# Minibinder interface variants against the oxalate:formate antiporter

The target is the oxalate:formate antiporter.

Target sequence: MARKQKTADDFIHHLFVHMNDVDHFVIYSGLTLKQFISSVDPIPNLLLLKHCYDDGLFNMHTQFDFISIDEMTKFVKKMDDTEGDLCWVDFAGERDVNQLTALEQAELLYISHKKEPIHSPFFAKLQNRYLYYASENDKLTKVYFRYLNDSEYLISNLFNHLVKEKEGNGSFWRRKSKDTIPTLDPIVLKAYRPFIKEGALLSLYKMEKQNNCYGVEIRTLSDYDYPDEVWDDLDVILKQNYDELIKIT

Starting binder sequence: METIDELIDRAIDAVDKYVEKDGIAFREFVEGLKELKDKLNEDDAKEEVDKLVVIAEYIEKDPKFDEKARKDARIVKFILFDIEELLNQ

The predicted pose of the binder on its target:
Amino acid sequence: MARKQKTADDFIHHLFVHMNDVDHFVIYSGLTLKQFISSVDPIPNLLLLKHCYDDGLFNMHTQFDFISIDEMTKFVKKMDDTEGDLCWVDFAGERDVNQLTALEQAELLYISHKKEPIHSPFFAKLQNRYLYYASENDKLTKVYFRYLNDSEYLISNLFNHLVKEKEGNGSFWRRKSKDTIPTLDPIVLKAYRPFIKEGALLSLYKMEKQNNCYGVEIRTLSDYDYPDEVWDDLDVILKQNYDELIKIT
Amino acid sequence: METIDELIDRAIDAVDKYVEKDGIAFREFVEGLKELKDKLNEDDAKEEVDKLVVIAEYIEKDPKFDEKARKDARIVKFILFDIEELLNQ
Repeated sequence: MARKQKTADDFIHHLFVHMNDVDHFVIYSGLTLKQFISSVDPIPNLLLLKHCYDDGLFNMHTQFDFISIDEMTKFVKKMDDTEGDLCWVDFAGERDVNQLTALEQAELLYISHKKEPIHSPFFAKLQNRYLYYASENDKLTKVYFRYLNDSEYLISNLFNHLVKEKEGNGSFWRRKSKDTIPTLDPIVLKAYRPFIKEGALLSLYKMEKQNNCYGVEIRTLSDYDYPDEVWDDLDVILKQNYDELIKIT
Repeated sequence: METIDELIDRAIDAVDKYVEKDGIAFREFVEGLKELKDKLNEDDAKEEVDKLVVIAEYIEKDPKFDEKARKDARIVKFILFDIEELLNQ
């Protein structure tokens, strides 16, 4: 309790995470599409189930638009400027999509039109790793993961990118330093899954008393049902003591 | 963390109750899960997981099964993804 009180601006980033490891999804707030795409392994193609993007390719078999890996950078950049919901599944190639049956195509249509929880996010013929759903109105991103460890990999890469960006922020003499940039191993973050399963705010900051040391404060948010409430109350939440601290050294 | 053996046991426990009532599909599903447990050290264990995912998806999406049985098949499909992830390591 003898810690300096921090405000939201004292942190590099705040991320709300709430994992359901039974149904294989995570709810995020404070995560952009650009952050997601740059923090997972390269995704070959996106089948767009719900979107406002007008420059995509078209799959004649399913009648959905899609984004190839060659178009990914343009798509992600455009989506920074576009409002509306976004839902996609990944796939390896059009050959796999073209094998979907009429019933499987109807399931894609069901997902594209429903605002309710998605019951069948994975398709055996696609072997998709993700179903990504960003809701503009709810200000959240819900991601179904075929492999739940990809969630810790994503968060670790996000924070490692932010740390690297903070350390390399324009200084010429800093680039010549032989310093090791600290990183967060996903295995370390996995140990904190019990907190993430209850809903948690992860807050990344640079430690002032230790060179090249970063921290992630973890606050369990069991009193918050909706991510919007977290952002409205952020400074109040940050006045409370954190439950756990991860050191990135 | 659960081992692959523990994950398979949890999968069997989730759907074994449907074997006598809901017919051949659930018998095949449970027998396949038991066979996977025996084959974990074989080169084709991942291919066997993929086959079980297809069975789970068939049950999950077929309206002739009641909603509770379909939900439990979906839960086993997610357990199979956990097993697949461990096999990939």

All structures and outcomes here are computed predictions of the interface, and none has been tested experimentally.

## Glutamates of binder helices 3 and 4

Design 1 applies Glu60Leu/Glu84Phe/Glu85Leu to the starting binder, which serves as the reference. Binder Glu60 hydrogen-bonds to target Ser120. Binder Glu84 forms a salt bridge with target Arg146 and a hydrogen bond with target Tyr147, while its neighbor Glu85 bonds to target Asn149. The combination is predicted to be strongly deleterious. No reliable binding mode emerges, probably because nonpolar side chains can make none of these bonds.

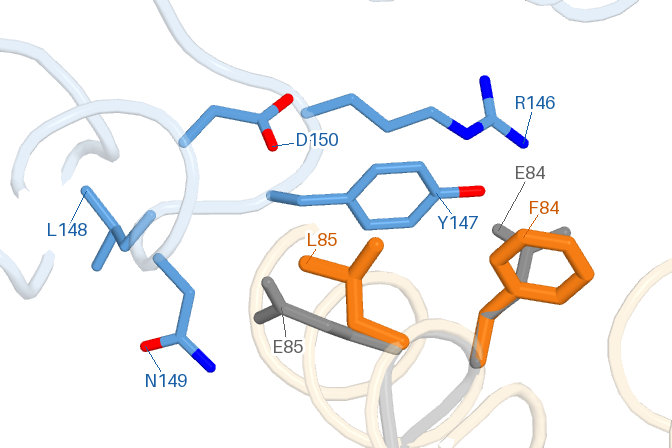
Glu85Leu/Glu84Phe overlaid on the reference pose, with old side chains in gray, new ones in orange, and target residues, including Arg146, Tyr147 and Asn149, in blue. These views use one predicted model apiece and draw its polar contacts as dashes; some don't hold up in repeat predictions, and the text doesn't count them.

Design 2, Glu57Asp/Glu84Ile, alters the partner of target Arg146 together with binder Glu57, which rests against target Phe123 and Ala124 and bonds to the latter's backbone. The calculation strongly disfavors it and cannot place the binder with confidence. Aspartate may be too short to reach that backbone, and isoleucine cannot form a salt bridge.

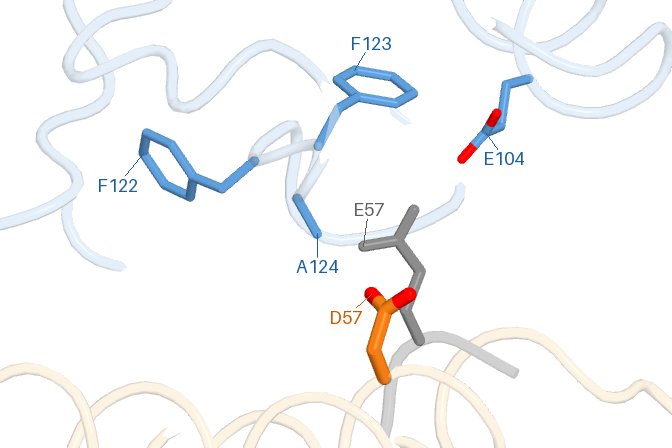
Glu57Asp beside target Glu104, Phe123 and Ala124.

Design 3 carries Glu57Lys/Phe81Tyr. Binder Glu57 lies near the like-charged target Glu104, and binder Phe81, on helix 4, presses against target Phe122 and Arg146. By the model, this design is far less likely to bind, and its placement is uncertain. Lysine might attract target Glu104, but any gain seems outweighed by losing the glutamate's hydrogen bond or accommodating the tyrosine hydroxyl.

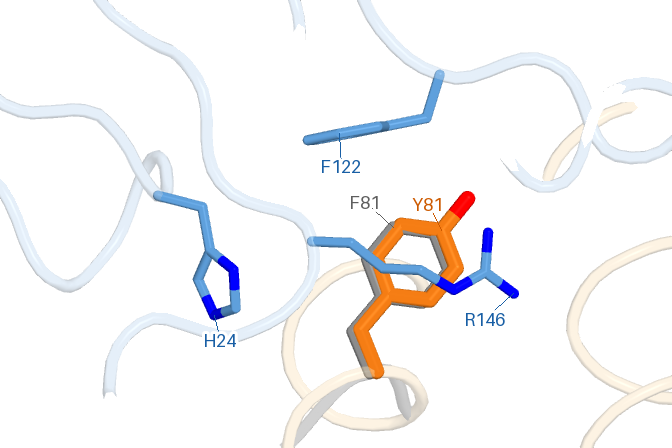
Phe81Tyr overlaid on the reference pose, near target His24, Phe122 and Arg146.

In design 4, Met1Asp/Glu57Trp replaces the terminal methionine that touches target Lys190 and the glutamate bonded to target Ala124. The pair is strongly disfavored by the calculation, which finds no dependable complex. Tryptophan may be too bulky here and lacks a carboxylate to accept a hydrogen bond, although the terminal swap could also contribute.

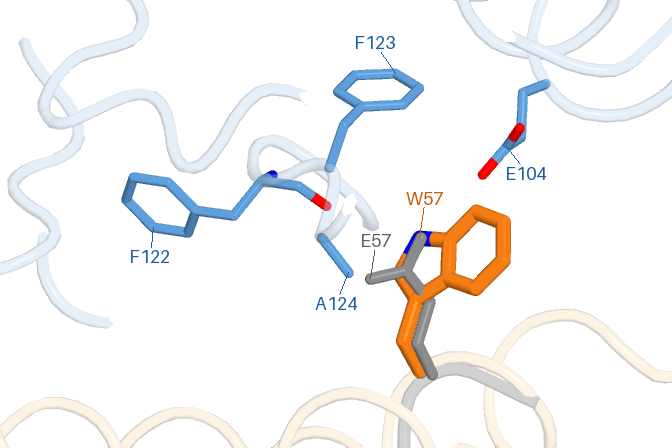
Glu57Trp overlaid on the reference pose, near target Glu104, Phe123 and Ala124.

Design 5, Phe81Ile/Glu84Gln, changes both binder residues that contact target Arg146. It is predicted to be highly deleterious, leaving the binder without a settled position. Isoleucine stays hydrophobic and glutamine stays polar, so the aromatic ring, the negative charge or both appear to matter.

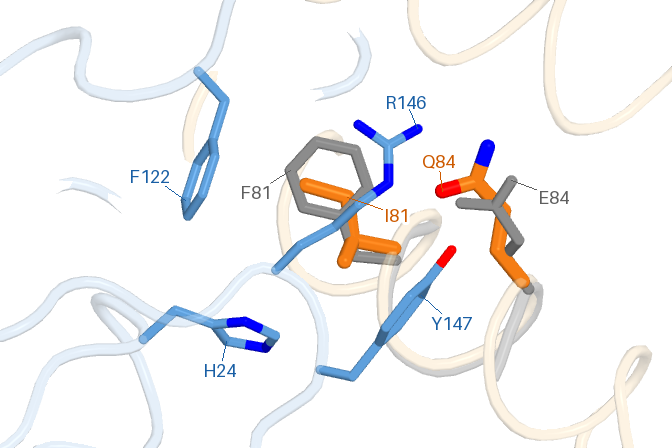
Phe81Ile/Glu84Gln overlaid on the reference pose, near target Phe122, Arg146 and Tyr147.

## Around target His119 and Asp23

Design 6 introduces Lys61Arg/Arg74Gln/Gln89Met, still on the starting binder. On helix 3, binder Lys61 only grazes target Glu107, Ser120, Phe122 and Phe123. On helix 4, binder Arg74 lies against target His119, and the terminal Gln89 brushes target Asn149. The calculation favors this design, and it becomes the reference.

Binder Arg61 now forms a salt bridge with target Glu107 and contacts target His119. The new Gln74 meets target Ser120, while Met89 makes no lasting contact. Binder Glu60 gains bonds to target His119 and Ser120, although binder Phe78 and Glu85 lose hydrogen bonding. Arginine's longer reach plausibly helps, but no swap is isolated.

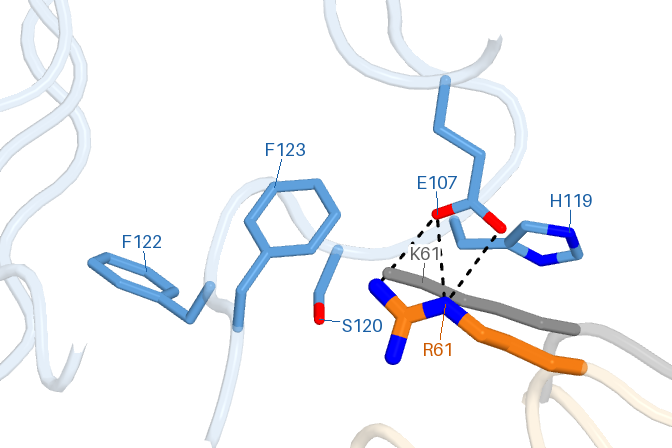
Lys61Arg among target Glu107, His119, Ser120, Phe122 and Phe123.

Design 7, Lys71Glu/Ile75Ala/Phe78Ala, changes one face of helix 4. Binder Lys71 forms a salt bridge with target Asp23, binder Ile75 touches target Val22, and binder Phe78 lies against target Asp23, His24, Ser120 and Phe122. Binding becomes much less likely by the model, with no well-defined complex. Charge repulsion from target Asp23 and the packing lost with the alanines are both plausible causes.

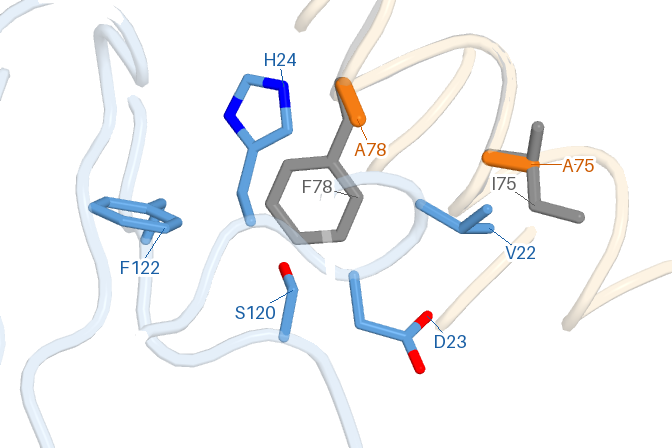
Phe78Ala/Ile75Ala overlaid on the reference pose, near target Val22, Asp23, His24 and Phe122.

In design 8, Gln74Arg/Glu84Leu replaces the glutamine against target Ser120 and the glutamate bonded to target Arg146 and Tyr147. The swaps are predicted to be strongly deleterious, and the binder cannot be reliably placed. Since the starting binder docks with Arg74, suspicion falls mainly on the lost carboxylate at position 84.

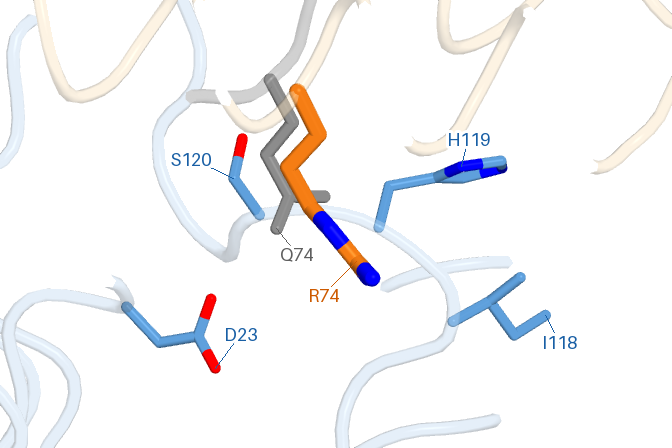
Gln74Arg beside target Asp23, Ile118, His119 and Ser120.

Design 9 makes the charge-preserving swaps Glu60Asp/Arg61Lys. In the reference, binder Glu60 bonds to target His119 and Ser120, and binder Arg61 contacts target Glu107 and His119. The calculation strongly disfavors the change. Binder Lys61 keeps the salt bridge but loses target His119, while binder Asp60 bonds to that histidine and no longer to target Ser120. Binder Phe78 also loses the serine, and binder Arg70 gains contact with the histidine. Side-chain reach and shape seem to matter here beyond charge alone.

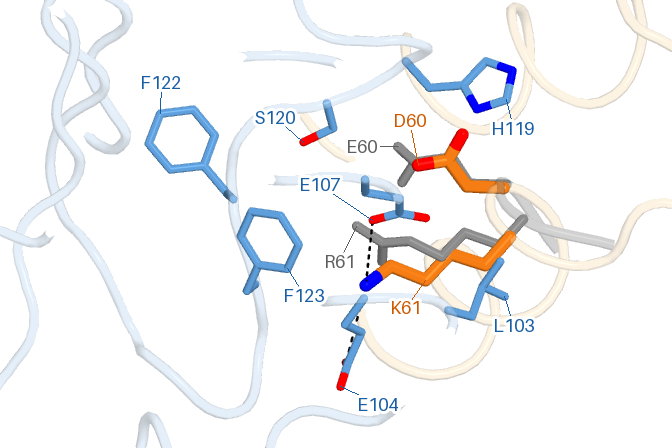
Arg61Lys/Glu60Asp near target Glu107, His119 and Ser120.

Design 10, Gln74Arg/Met89Glu, changes the glutamine touching target Ser120 and a terminal methionine with no stable partner. It is more likely to bind, by the model, and both swaps are carried forward. Binder Arg74 returns to target His119, and binder Glu89 lightly touches target Asn149. Binder Glu85 regains its bond to that asparagine's backbone, while binder Glu60 gives up the contacts gained in design 6. Glutamate may suit an exposed terminus better than methionine, but this exchange of contacts does not clearly explain the gain.

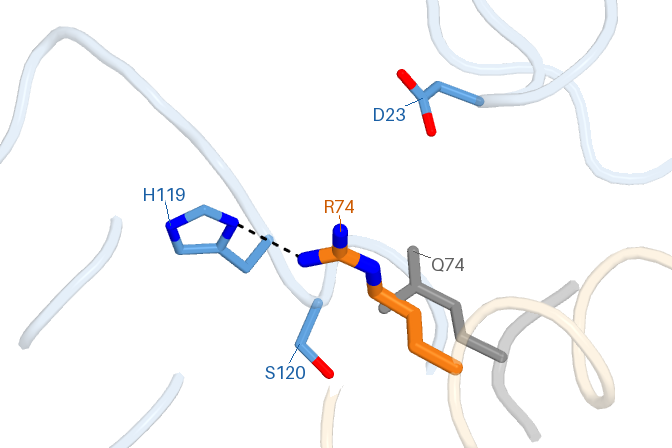
Gln74Arg with target Asp23, His119 and Ser120.

## Around target Phe122 and His24

Design 11 carries Glu57Leu/Asn88Phe. Binder Glu57 still bonds to the backbone of target Ala124, and binder Asn88, late in helix 4, makes marginal contact with target Tyr147. A strongly deleterious effect is predicted, with no trustworthy binding mode. Leucine removes the like charge near target Glu104 but also the hydrogen bond, which may matter more. The added phenylalanine could interfere as well.

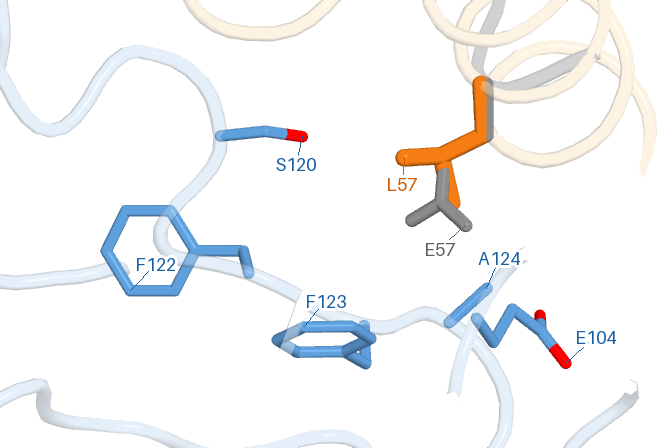
Glu57Leu overlaid on the reference pose, near target Glu104, Phe123 and Ala124.

Design 12 is Arg61Lys/Phe81Ile. In the current reference, binder Arg61 bonds to the backbone of target Phe122 and leans on target Phe123, while binder Phe81 contacts target Phe122 and Arg146. The model makes binding far less likely and leaves the binder's position unresolved. Each swap appears in an earlier disfavored design, so losing either the guanidinium group or the ring could be responsible.

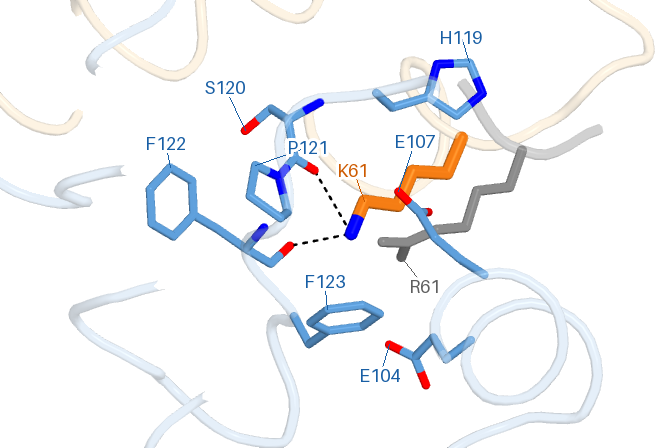
Arg61Lys near target Glu107, Ser120, Phe122 and Phe123.

In design 13, Tyr58Glu/Phe78Asn replaces a helix 3 tyrosine that has no persistent target contact and the ring lying against target Asp23, His24 and Phe122. The pair is predicted to be beneficial and enters the reference. Binder Asn78 stays against target His24, bonds to it through its own backbone, and also bonds to the backbone of target Val22. Binder Glu58 has no steady partner, while binder Glu60 adds packing against target Ser120. A small polar residue may suit the accessible backbone of target Val22 better than a ring does, although an indirect effect of position 58 remains possible.

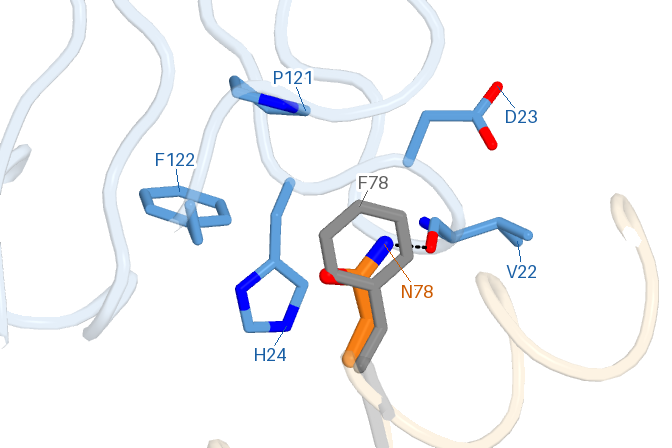
Phe78Asn beside target Val22, Asp23, His24 and Phe122.

Design 14, Glu57Ile/Phe81Tyr, alters the glutamate against target Phe123 and Ala124 and the ring against target Phe122 and Arg146. It is heavily disfavored by the calculation, and no convincing complex forms. Isoleucine cannot reproduce the glutamate's hydrogen bond, and the tyrosine hydroxyl may fit poorly, but the two effects cannot be separated.

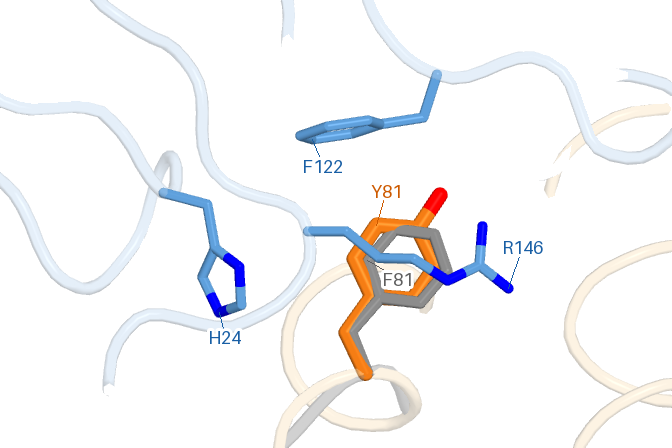
Phe81Tyr overlaid on the reference pose, with target His24, Phe122 and Arg146.

Design 15 introduces Arg61Val/Asn78Lys. Both original residues bond to the target backbone, the arginine at Ser120 and Phe122 and the asparagine at Val22. This design is much less likely to bind, by the model, and has no reliable placement. Valine's side chain cannot donate hydrogen bonds, and lysine is probably too long to stand in for asparagine.

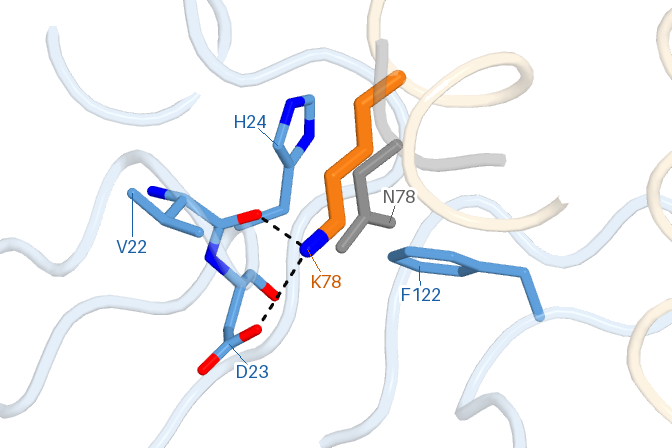
Asn78Lys near target Val22, Asp23 and His24.

Design 16, Asn78Ala/Glu84Val, changes the asparagine bonded to target Val22 and His24 and the glutamate bonded to target Arg146 and Tyr147. It is predicted to be strongly deleterious. Binder Ala78 keeps the contacts with target His24 but loses target Val22, and binder Val84 retains only packing against target Tyr147. Binder Glu60, Arg74 and Glu85 also lose hydrogen bonds. A salt bridge from binder Arg61 to target Glu107 and contact between binder Phe81 and target Tyr147 appear, but they seem unable to offset the lost polar network.

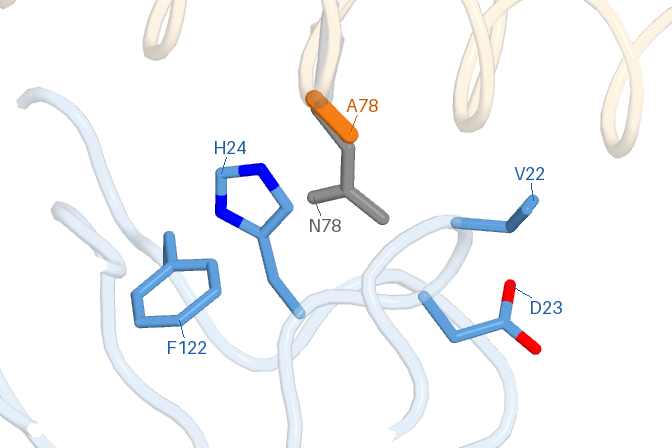
Asn78Ala near target Val22, Asp23 and His24.

## The whole interface

Design 13 is the best overall and is far more likely to bind than the starting sequence, by the model. Its net changes are Tyr58Glu/Lys61Arg/Phe78Asn/Gln89Glu, and its interface is confidently predicted.

Final binder sequence: METIDELIDRAIDAVDKYVEKDGIAFREFVEGLKELKDKLNEDDAKEEVDKLVVIAEEIERDPKFDEKARKDARIVKNILFDIEELLNE

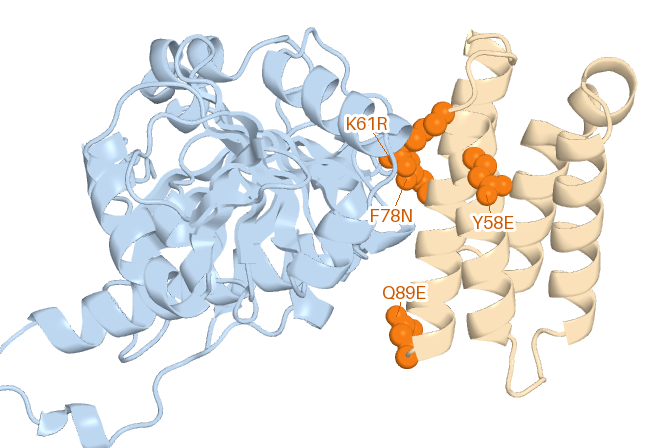
The final complex, with the target in pale blue, the binder in pale orange and side chains that differ from the start as orange spheres.

The predictions favor a largely polar binding face whose side chains reach the backbone of the target's loops. On binder helix 3, they favor glutamate at 57 for target Ala124, glutamate at 60 for target Ser120, and arginine at 61 for the backbone of target Ser120 and Phe122.

On binder helix 4, they favor arginine at 74 against target His119, asparagine at 78 beside target Val22 and His24, and phenylalanine at 81 against target Phe122 and Arg146. Glutamate at 84 engages target Arg146 and Tyr147, and glutamates at 85 and the terminal position 89 bond to target Asn149. Binder Ile75 adds nonpolar contact with target Val22. Binder Lys77 and Asp82 bond to target Phe122 and His24, respectively, but are never varied.

Because swaps always come in groups, the preference at any single position is an inference. The most consistent pattern is that every design replacing binder Glu57, Phe81 or Glu84 is strongly disfavored. The predictions thus argue against trading hydrogen-bonded glutamates for hydrophobic residues, shortening the charged contact residues of helix 3 even when charge is kept, and altering the ring at position 81.